A binder at this site on a CBS domain-containing protein from Betaproteobacteria faces a mixed chemical problem. Exposed backbone needs hydrogen-bond partners, and helical leucines offer a nonpolar surface, but polar side chains and a lysine-rich tail lie close by. Every structure and outcome here is computed, with nothing measured in the lab.

Target: MITIGPETEFHRAFDLMHNHRIHHLPIVDGDQVVGIVAERDLLLAAANFGSAEVPVAEIMKHPPICVSEDVQLKHAAQLLVLNHIGSLPVLNAGKVLVGIITETDIFKIAAGILHARPATKKTAKKVAGKGDGSANKKAVKAVPSRQPKTAGKATAKAG

Starting minibinder: SSRVTIILVKFFEFEYREGEADEVIAELREELRRLGLSEEDIRFVDRVRERLEGVDYYEREVERNGMKATVFIERLGDRYVLTVIIQYEVEVEQ

Here is the predicted structure of the unmutated complex.
Amino acid sequence: MITIGPETEFHRAFDLMHNHRIHHLPIVDGDQVVGIVAERDLLLAAANFGSAEVPVAEIMKHPPICVSEDVQLKHAAQLLVLNHIGSLPVLNAGKVLVGIITETDIFKIAAGILHARPATKKTAKKVAGKGDGSANKKAVKAVPSRQPKTAGKATAKAG
Amino acid sequence: SSRVTIILVKFFEFEYREGEADEVIAELREELRRLGLSEEDIRFVDRVRERLEGVDYYEREVERNGMKATVFIERLGDRYVLTVIIQYEVEVEQ
Repeated sequence: MITIGPETEFHRAFDLMHNHRIHHLPIVDGDQVVGIVAERDLLLAAANFGSAEVPVAEIMKHPPICVSEDVQLKHAAQLLVLNHIGSLPVLNAGKVLVGIITETDIFKIAAGILHARPATKKTAKKVAGKGDGSANKKAVKAVPSRQPKTAGKATAKAG
Repeated sequence: SSRVTIILVKFFEFEYREGEADEVIAELREELRRLGLSEEDIRFVDRVRERLEGVDYYEREVERNGMKATVFIERLGDRYVLTVIIQYEVEVEQ
């Protein structure tokens, strides 16, 4: 995962995105994420500032909207849509940046690209939610779904 | 000792049937209190209670003092699904 400091000049940030074929960069000061910059932010900055040297701290979106490591994919997608943003920093329990989820990641999963190479091990394991009462239910629990599906009564799920 | 503001997010999802609205609301309030939200910040739940049954779809966004709550209620056959997304600011050190 590639990050930059808030002092990084925005043309340099744009070059990093191009060279690594990424469209979002977390901005990190010390151990803490302080913002996010998207390629579209840098394109707008280029239109406004031209060749002037401007640090990404002046361009980035802040405060950043962050999610935990156990965030569900659908919830991440909801956040991207509801907040009109393209990426979400992922924090561990200590609030340390450990990853990023992007709209590109969501599209790659929907397209099957992320799973096309590692063989079909992801096999659309038909979640065996229908065959209840089968003693073999435990064999399928290798997919630890803490998301109770539509089978139950009202339950609260945090986080 | 510098401090940085970030936005954290919690998701709550409830599946329920007709007649279970009071239980769902009570549980939602407890979850919001566990996040540390004030009683004033969670008053939007009263409006949510009014919509838990009898609607096919409901969506509302509430924003207060560094907290944003987004609520969806959706009817799926004989059940309902309530989704609550809480975005809240925290300060983090170092």

The binder's first strand runs along target P63 to C66 and continues toward the helix bearing H75 and L79, which its third and fourth strands also meet. Mutations always refer to the binder, and each mutant is built on the current lead, initially this starting design.

## I7Y/E31Y

Were the binder to take on I7Y/E31Y, predicted binding would fall sharply. No reliable pose emerges. Binder I7 normally rests against target P63 and I65 while its backbone hydrogen-bonds to P64 and C66. Tyrosine may be too bulky there, although the change at binder E31, which has no stable contact, could contribute.

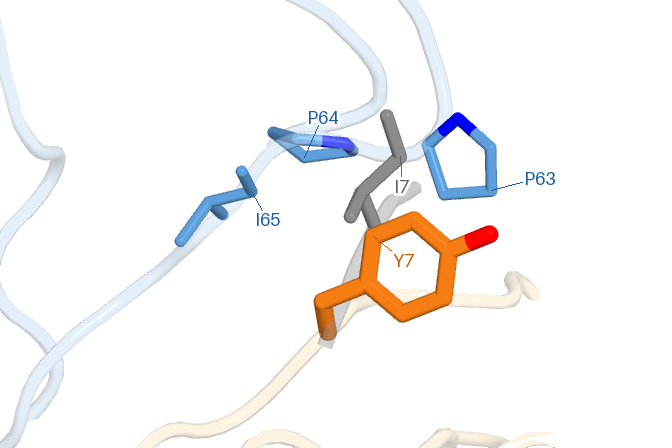
I7Y beside target P63, P64 and I65, with the old side chain gray, the new one orange and target residues blue. Each close-up shows one of several predicted models, with close polar atoms joined by dashes; some don't hold up in repeat predictions, and the text doesn't count them.

## L8E/E13D

With L8E/E13D, predicted binding improves on the current lead. Binder position 8 trades nonpolar contact with target K95 for a salt bridge. The shorter D13 keeps the salt bridge to target K74 and adds a hydrogen bond to H75, while a shifted pose brings binder I6 against target C66. Better polar pairing is a plausible cause, though neither mutation is tested alone. Both carry forward.

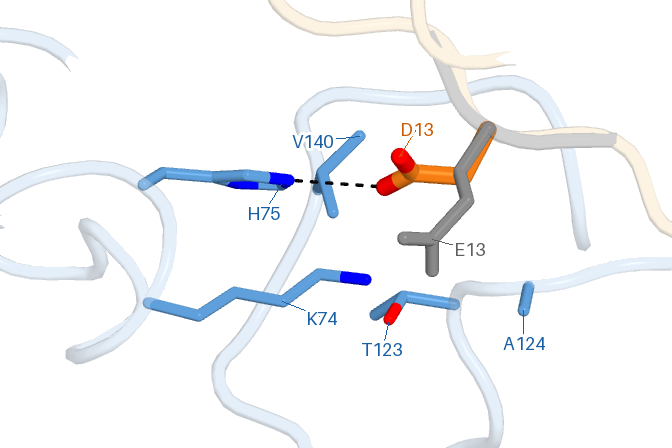
E13D with target K74, H75, T123, A124 and V140.

## I85N/V92K

For I85N/V92K, predicted binding heads steeply downward. On the fourth strand, binder position 85 exchanges packing against target Q78 for a hydrogen bond, and binder Q87 loses target L79. The new K92 keeps contact with target Q32 but also meets K95, another positive charge. Lost nonpolar cover and repulsion could each outweigh the added bond.

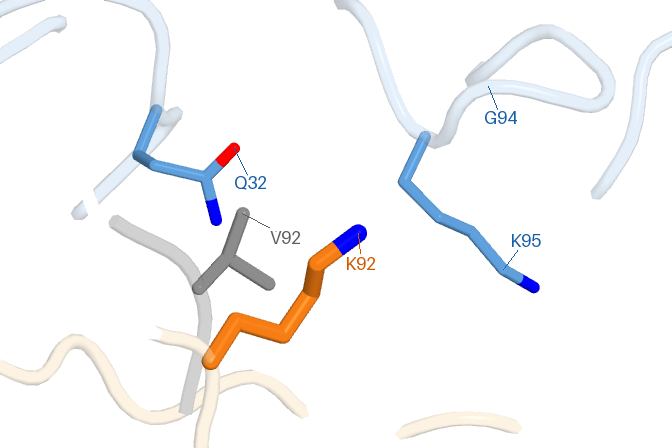
V92K with target Q32, G94 and K95.

## F14D/E15Q

Adopting F14D/E15Q would weaken predicted binding. Binder E15 loses a glancing touch on target V127, and position 14 has no lasting contact in either form. These small differences explain little, though aspartate generally suits a strand poorly.

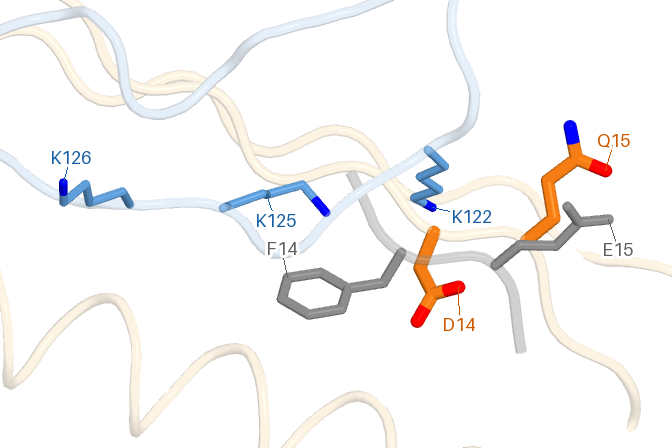
F14D/E15Q near target K122, K125 and K126.

## E20M/E30K

Against the current lead, E20M/E30K deteriorates greatly in predicted binding. The complex cannot be placed with confidence, yet neither glutamate, both on the binder's helix, holds a target contact in the lead. Losing negative charge might matter against a lysine-rich partner, but contacts offer no explanation.

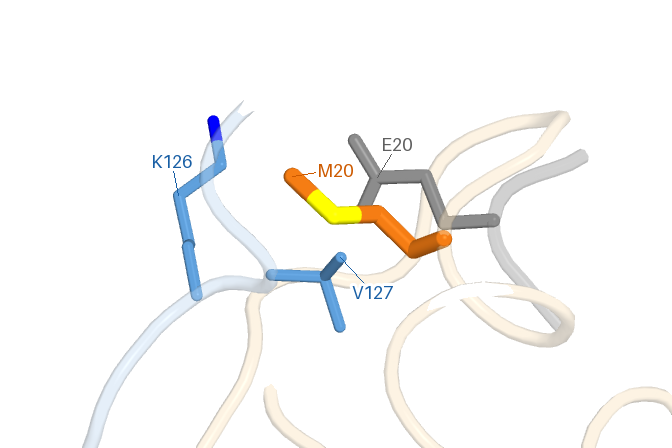
E20M overlaid on the lead's pose, near target K126 and V127.

## V24M/F72P

The prediction for V24M/F72P points far downward. No dependable pose remains. Binder V24 makes no regular contact, whereas F72 lies against target L82. Proline removes that ring and a backbone hydrogen-bond donor from the third strand, making it the likelier, though unproven, cause.

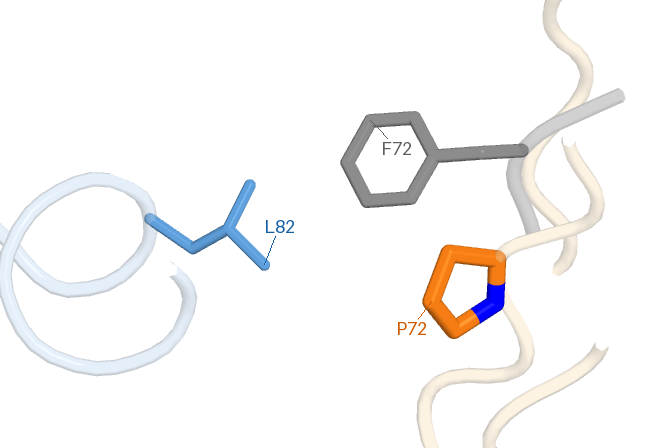
F72P overlaid on the lead's pose, beside target L82.

## I7L/K68I

If the binder carried I7L/K68I, a large loss of binding would be expected. Binder L7 retains all of isoleucine's contacts, but I68 cannot replace lysine's hydrogen bond to target N83, and binder Q87 slips off target L79. This suggests the polar link matters, without ruling out a cost from leucine's different shape.

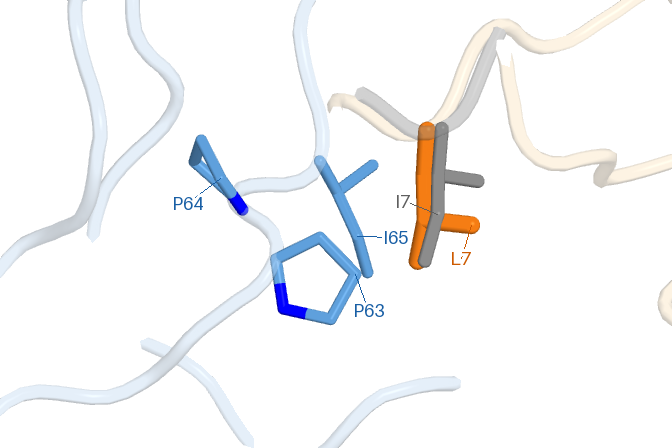
I7L with target P63, P64 and I65.

## E8K/F11R

E8K/F11R leaves predicted binding far below the current lead. Its placement on the target is uncertain. In the lead, binder E8 pairs with target K95 and binder F11 covers target H75 and L79. Reversing the first charge and putting another charge on a nonpolar patch could both be costly.

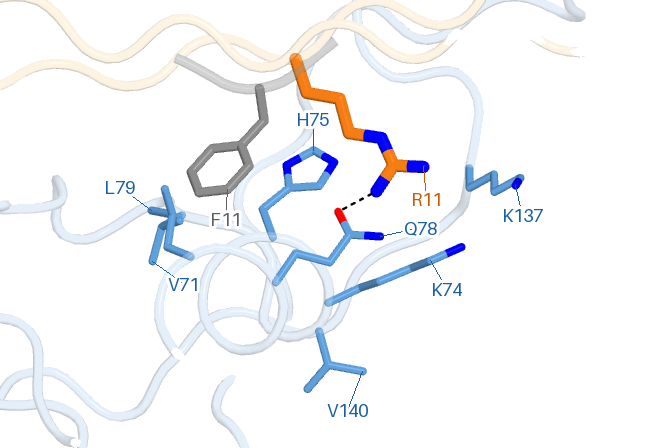
F11R with target V71, K74, H75, Q78, L79, K137 and V140.

## E23F/Q94H

For E23F/Q94H, predicted binding shows no clear movement. Binder position 23 stays free of stable contacts. At the binder's end, H94 keeps a hydrogen bond and packing with target D29, loses the bond to its backbone and picks up Q32, perhaps an even trade. The lead stands.

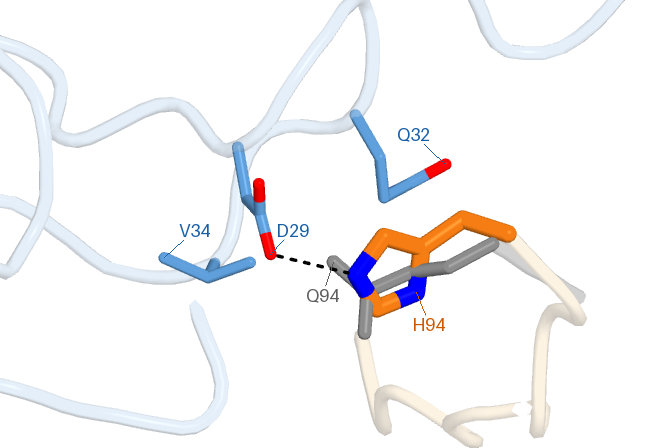
Q94H with target D29, Q32 and V34.

## E31R/A69I

Introducing E31R/A69I would strengthen predicted binding. Unlike the glutamate it replaces, binder R31 reaches V143 in the target's tail, and the pose shifts to put binder Q94 against target Q32. Binder I69, like alanine, has no sustained contact, but its branched side chain may steady the third strand. Either could be responsible, and both join the lead.

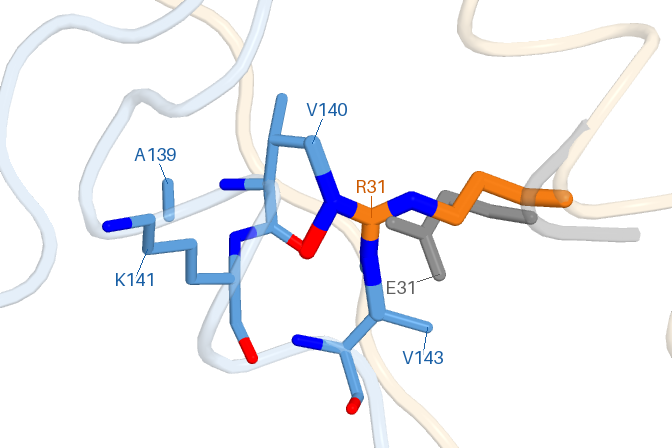
E31R with target A139, V140, K141 and V143.

## M67E/I86V

Compared with this new lead, M67E/I86V is predicted to bind much less well. Binder E67 forms a salt bridge to target K95 where methionine had no partner, but the binder now sits in a different pose. Position 86 has no stable contact before or after. An added salt bridge is no guarantee of a better complex.

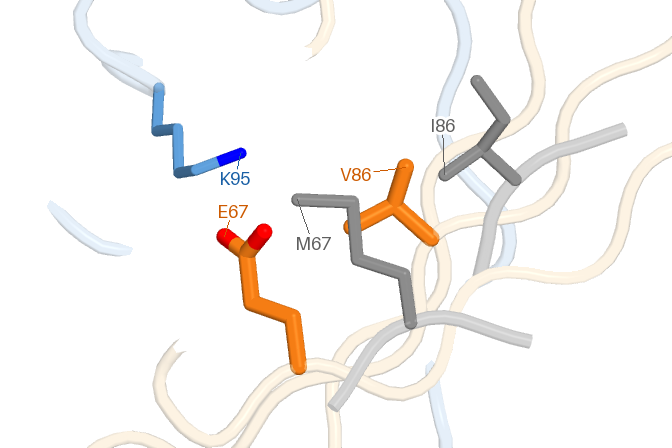
M67E/I86V with target K95.

## I6Q/M67E

The expected direction for I6Q/M67E is downward. Binder Q6 still lies against target P64 and C66 and adds hydrogen bonds to Q32 and the V33 backbone. Binder D13 regains the salt bridge to target K74, which has lapsed in the lead, while E67 finds no partner. Burying an amide may cost more than its bonds repay, but M67E is common to both of these weaker mutants.

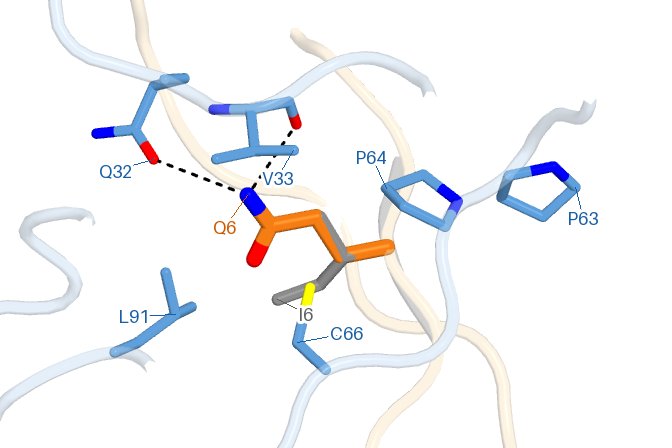
I6Q with target Q32, V33, P63, P64, C66 and L91.

## K10E/I86V

Were K10E/I86V adopted, modelled binding would drop. Binder K10 has no persistent contact, and glutamate only brushes target S145, R146 and Q147. Binder V86 again has no partner, so the contacts leave the loss unexplained.

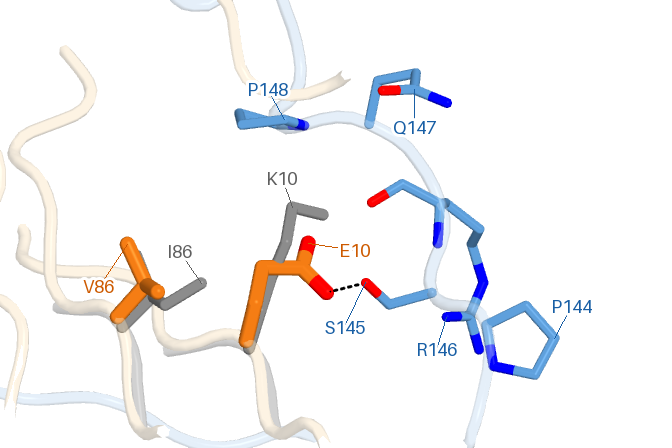
K10E/I86V with target P144 to P148.

## K10E/L37F

Relative to the lead, K10E/L37F also declines in predicted binding. Neither binder position engages the target consistently, before or after. The recurring K10E is a suspect, though phenylalanine could also disturb the loop at position 37.

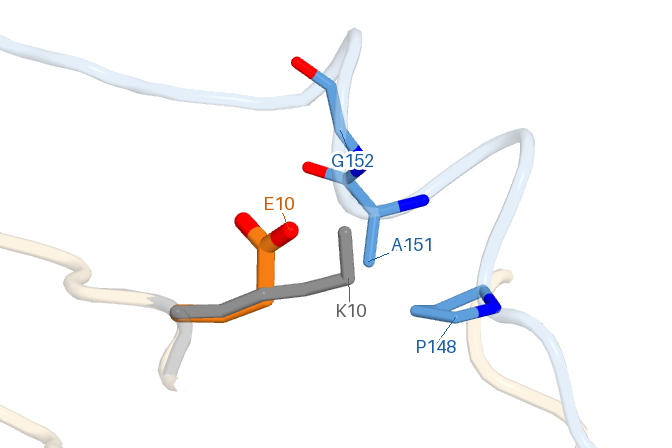
K10E with target P148, A151 and G152.

## K10H/R79K

For K10H/R79K, the computed trend in binding is downward. Binder R79 sits near the like charge of target K126, and removing that encounter brings no net benefit. Binder H10 has no stable contact. Every mutant replacing K10 fares worse, hinting at an indirect role, although each carries a second mutation.

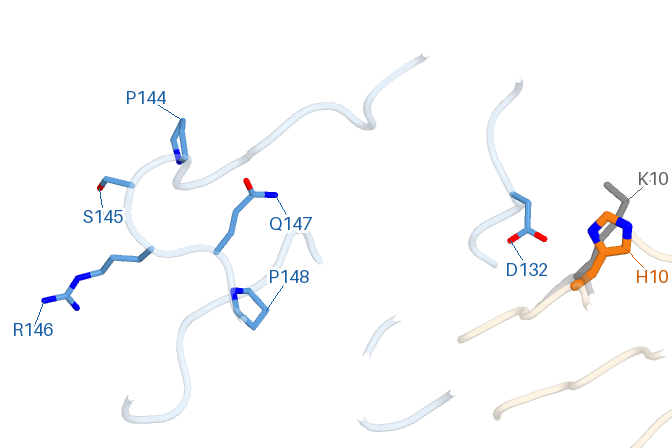
K10H with target D132 and P144 to P148.

## E23R/V24E

Taking on E23R/V24E would leave predicted binding about the same. Binder position 23 gives up a faint contact with target A128, and position 24 gains none. This stretch of the binder's helix seems tolerant of charge changes. The lead is retained.

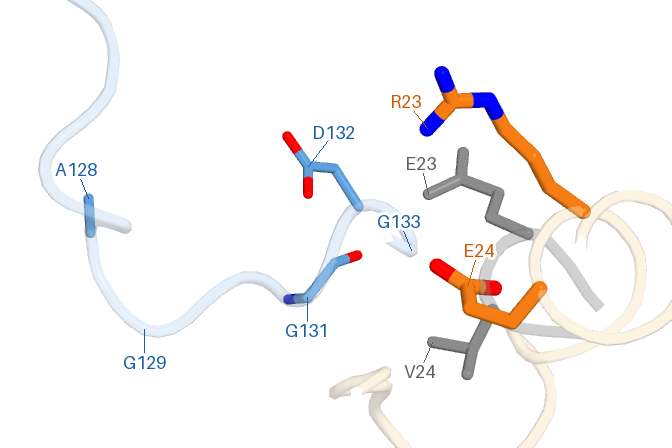
E23R/V24E with target A128, G129, G131, D132 and G133.

## F14T/R34T

With F14T/R34T, predicted binding deteriorates severely. No trustworthy pose is found. In the current lead, binder F14 lies against target V127, a contact the smaller threonine may not sustain. Binder R34 has no regular target partner, but threonine there could weaken its helix.

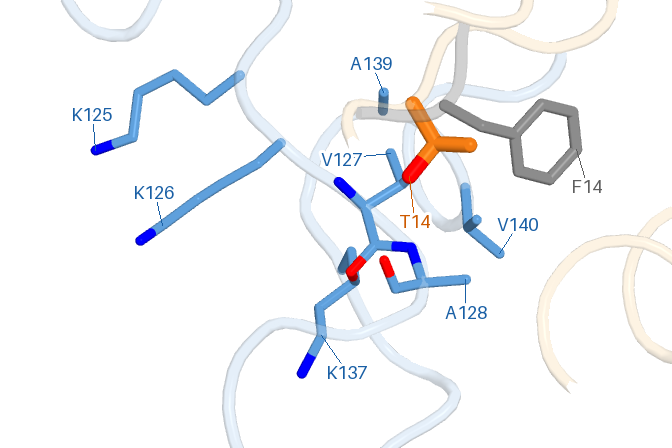
F14T overlaid on the lead's pose, near target K125 to A128, K137, A139 and V140.

## D13V/F14W

For D13V/F14W, predicted binding moves downward. Binder D13 hydrogen-bonds to target H75 and touches A124, whereas valine only grazes H75. Binder W14 loses target V127, so a larger ring does not preserve that contact. A new salt bridge from binder E74 to target K74 appears insufficient to compensate.

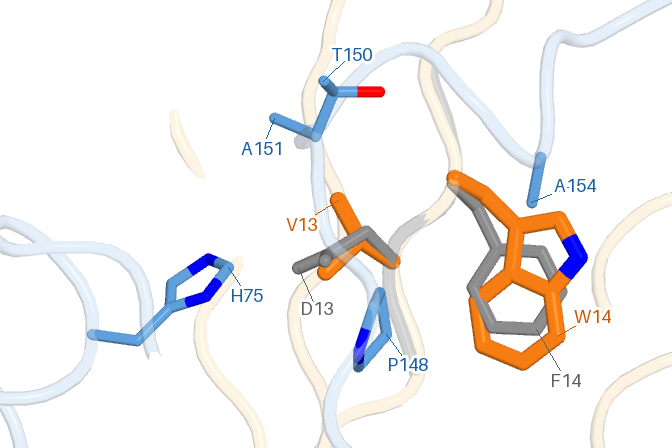
D13V/F14W with target H75, P148, T150, A151 and A154.

## What the target asks of a binder

The best design carries L8E/E13D/E31R/A69I. It has a confidently modelled interface and is predicted to bind far better than the start.

Final sequence: SSRVTIIEVKFFDFEYREGEADEVIAELRERLRRLGLSEEDIRFVDRVRERLEGVDYYEREVERNGMKITVFIERLGDRYVLTVIIQYEVEVEQ

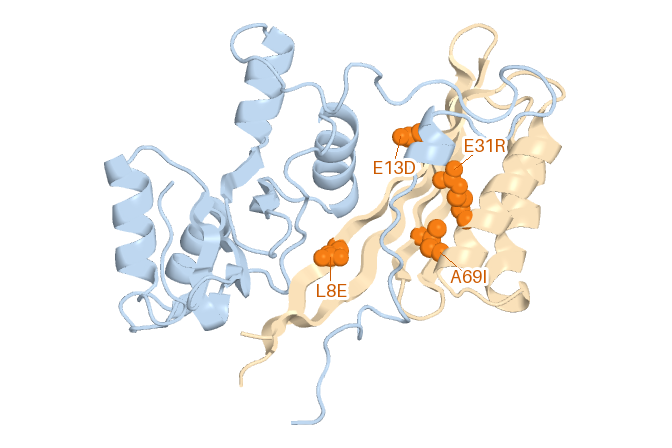
The final complex, with the target pale blue, the binder pale orange and side chains changed from the start as orange spheres.

Because mutations come in pairs, individual preferences remain inferences. The predictions favor a first strand that pairs with the backbone of target P64 and C66, with isoleucines at binder positions 6 and 7. They favor nonpolar cover on the target helix, with binder V9 and F11 on target L79 and binder I85 against target Q78 and L82.

Around that core, they favor acids at binder positions 8 and 13, facing target K95 and H75, and binder K68 and Q87 as hydrogen-bond partners for target N83. Binder F14 and R31 reach target V127 and V143, though this tail is probably flexible and its contacts less certain.

The predictions argue against proline in the binder's sheet, bulk at position 7, positive charge facing target K95, and polar replacements for nonpolar contacts, even when these add hydrogen bonds. They also favor keeping binder K10 and M67, although neither has a stable hold on the target.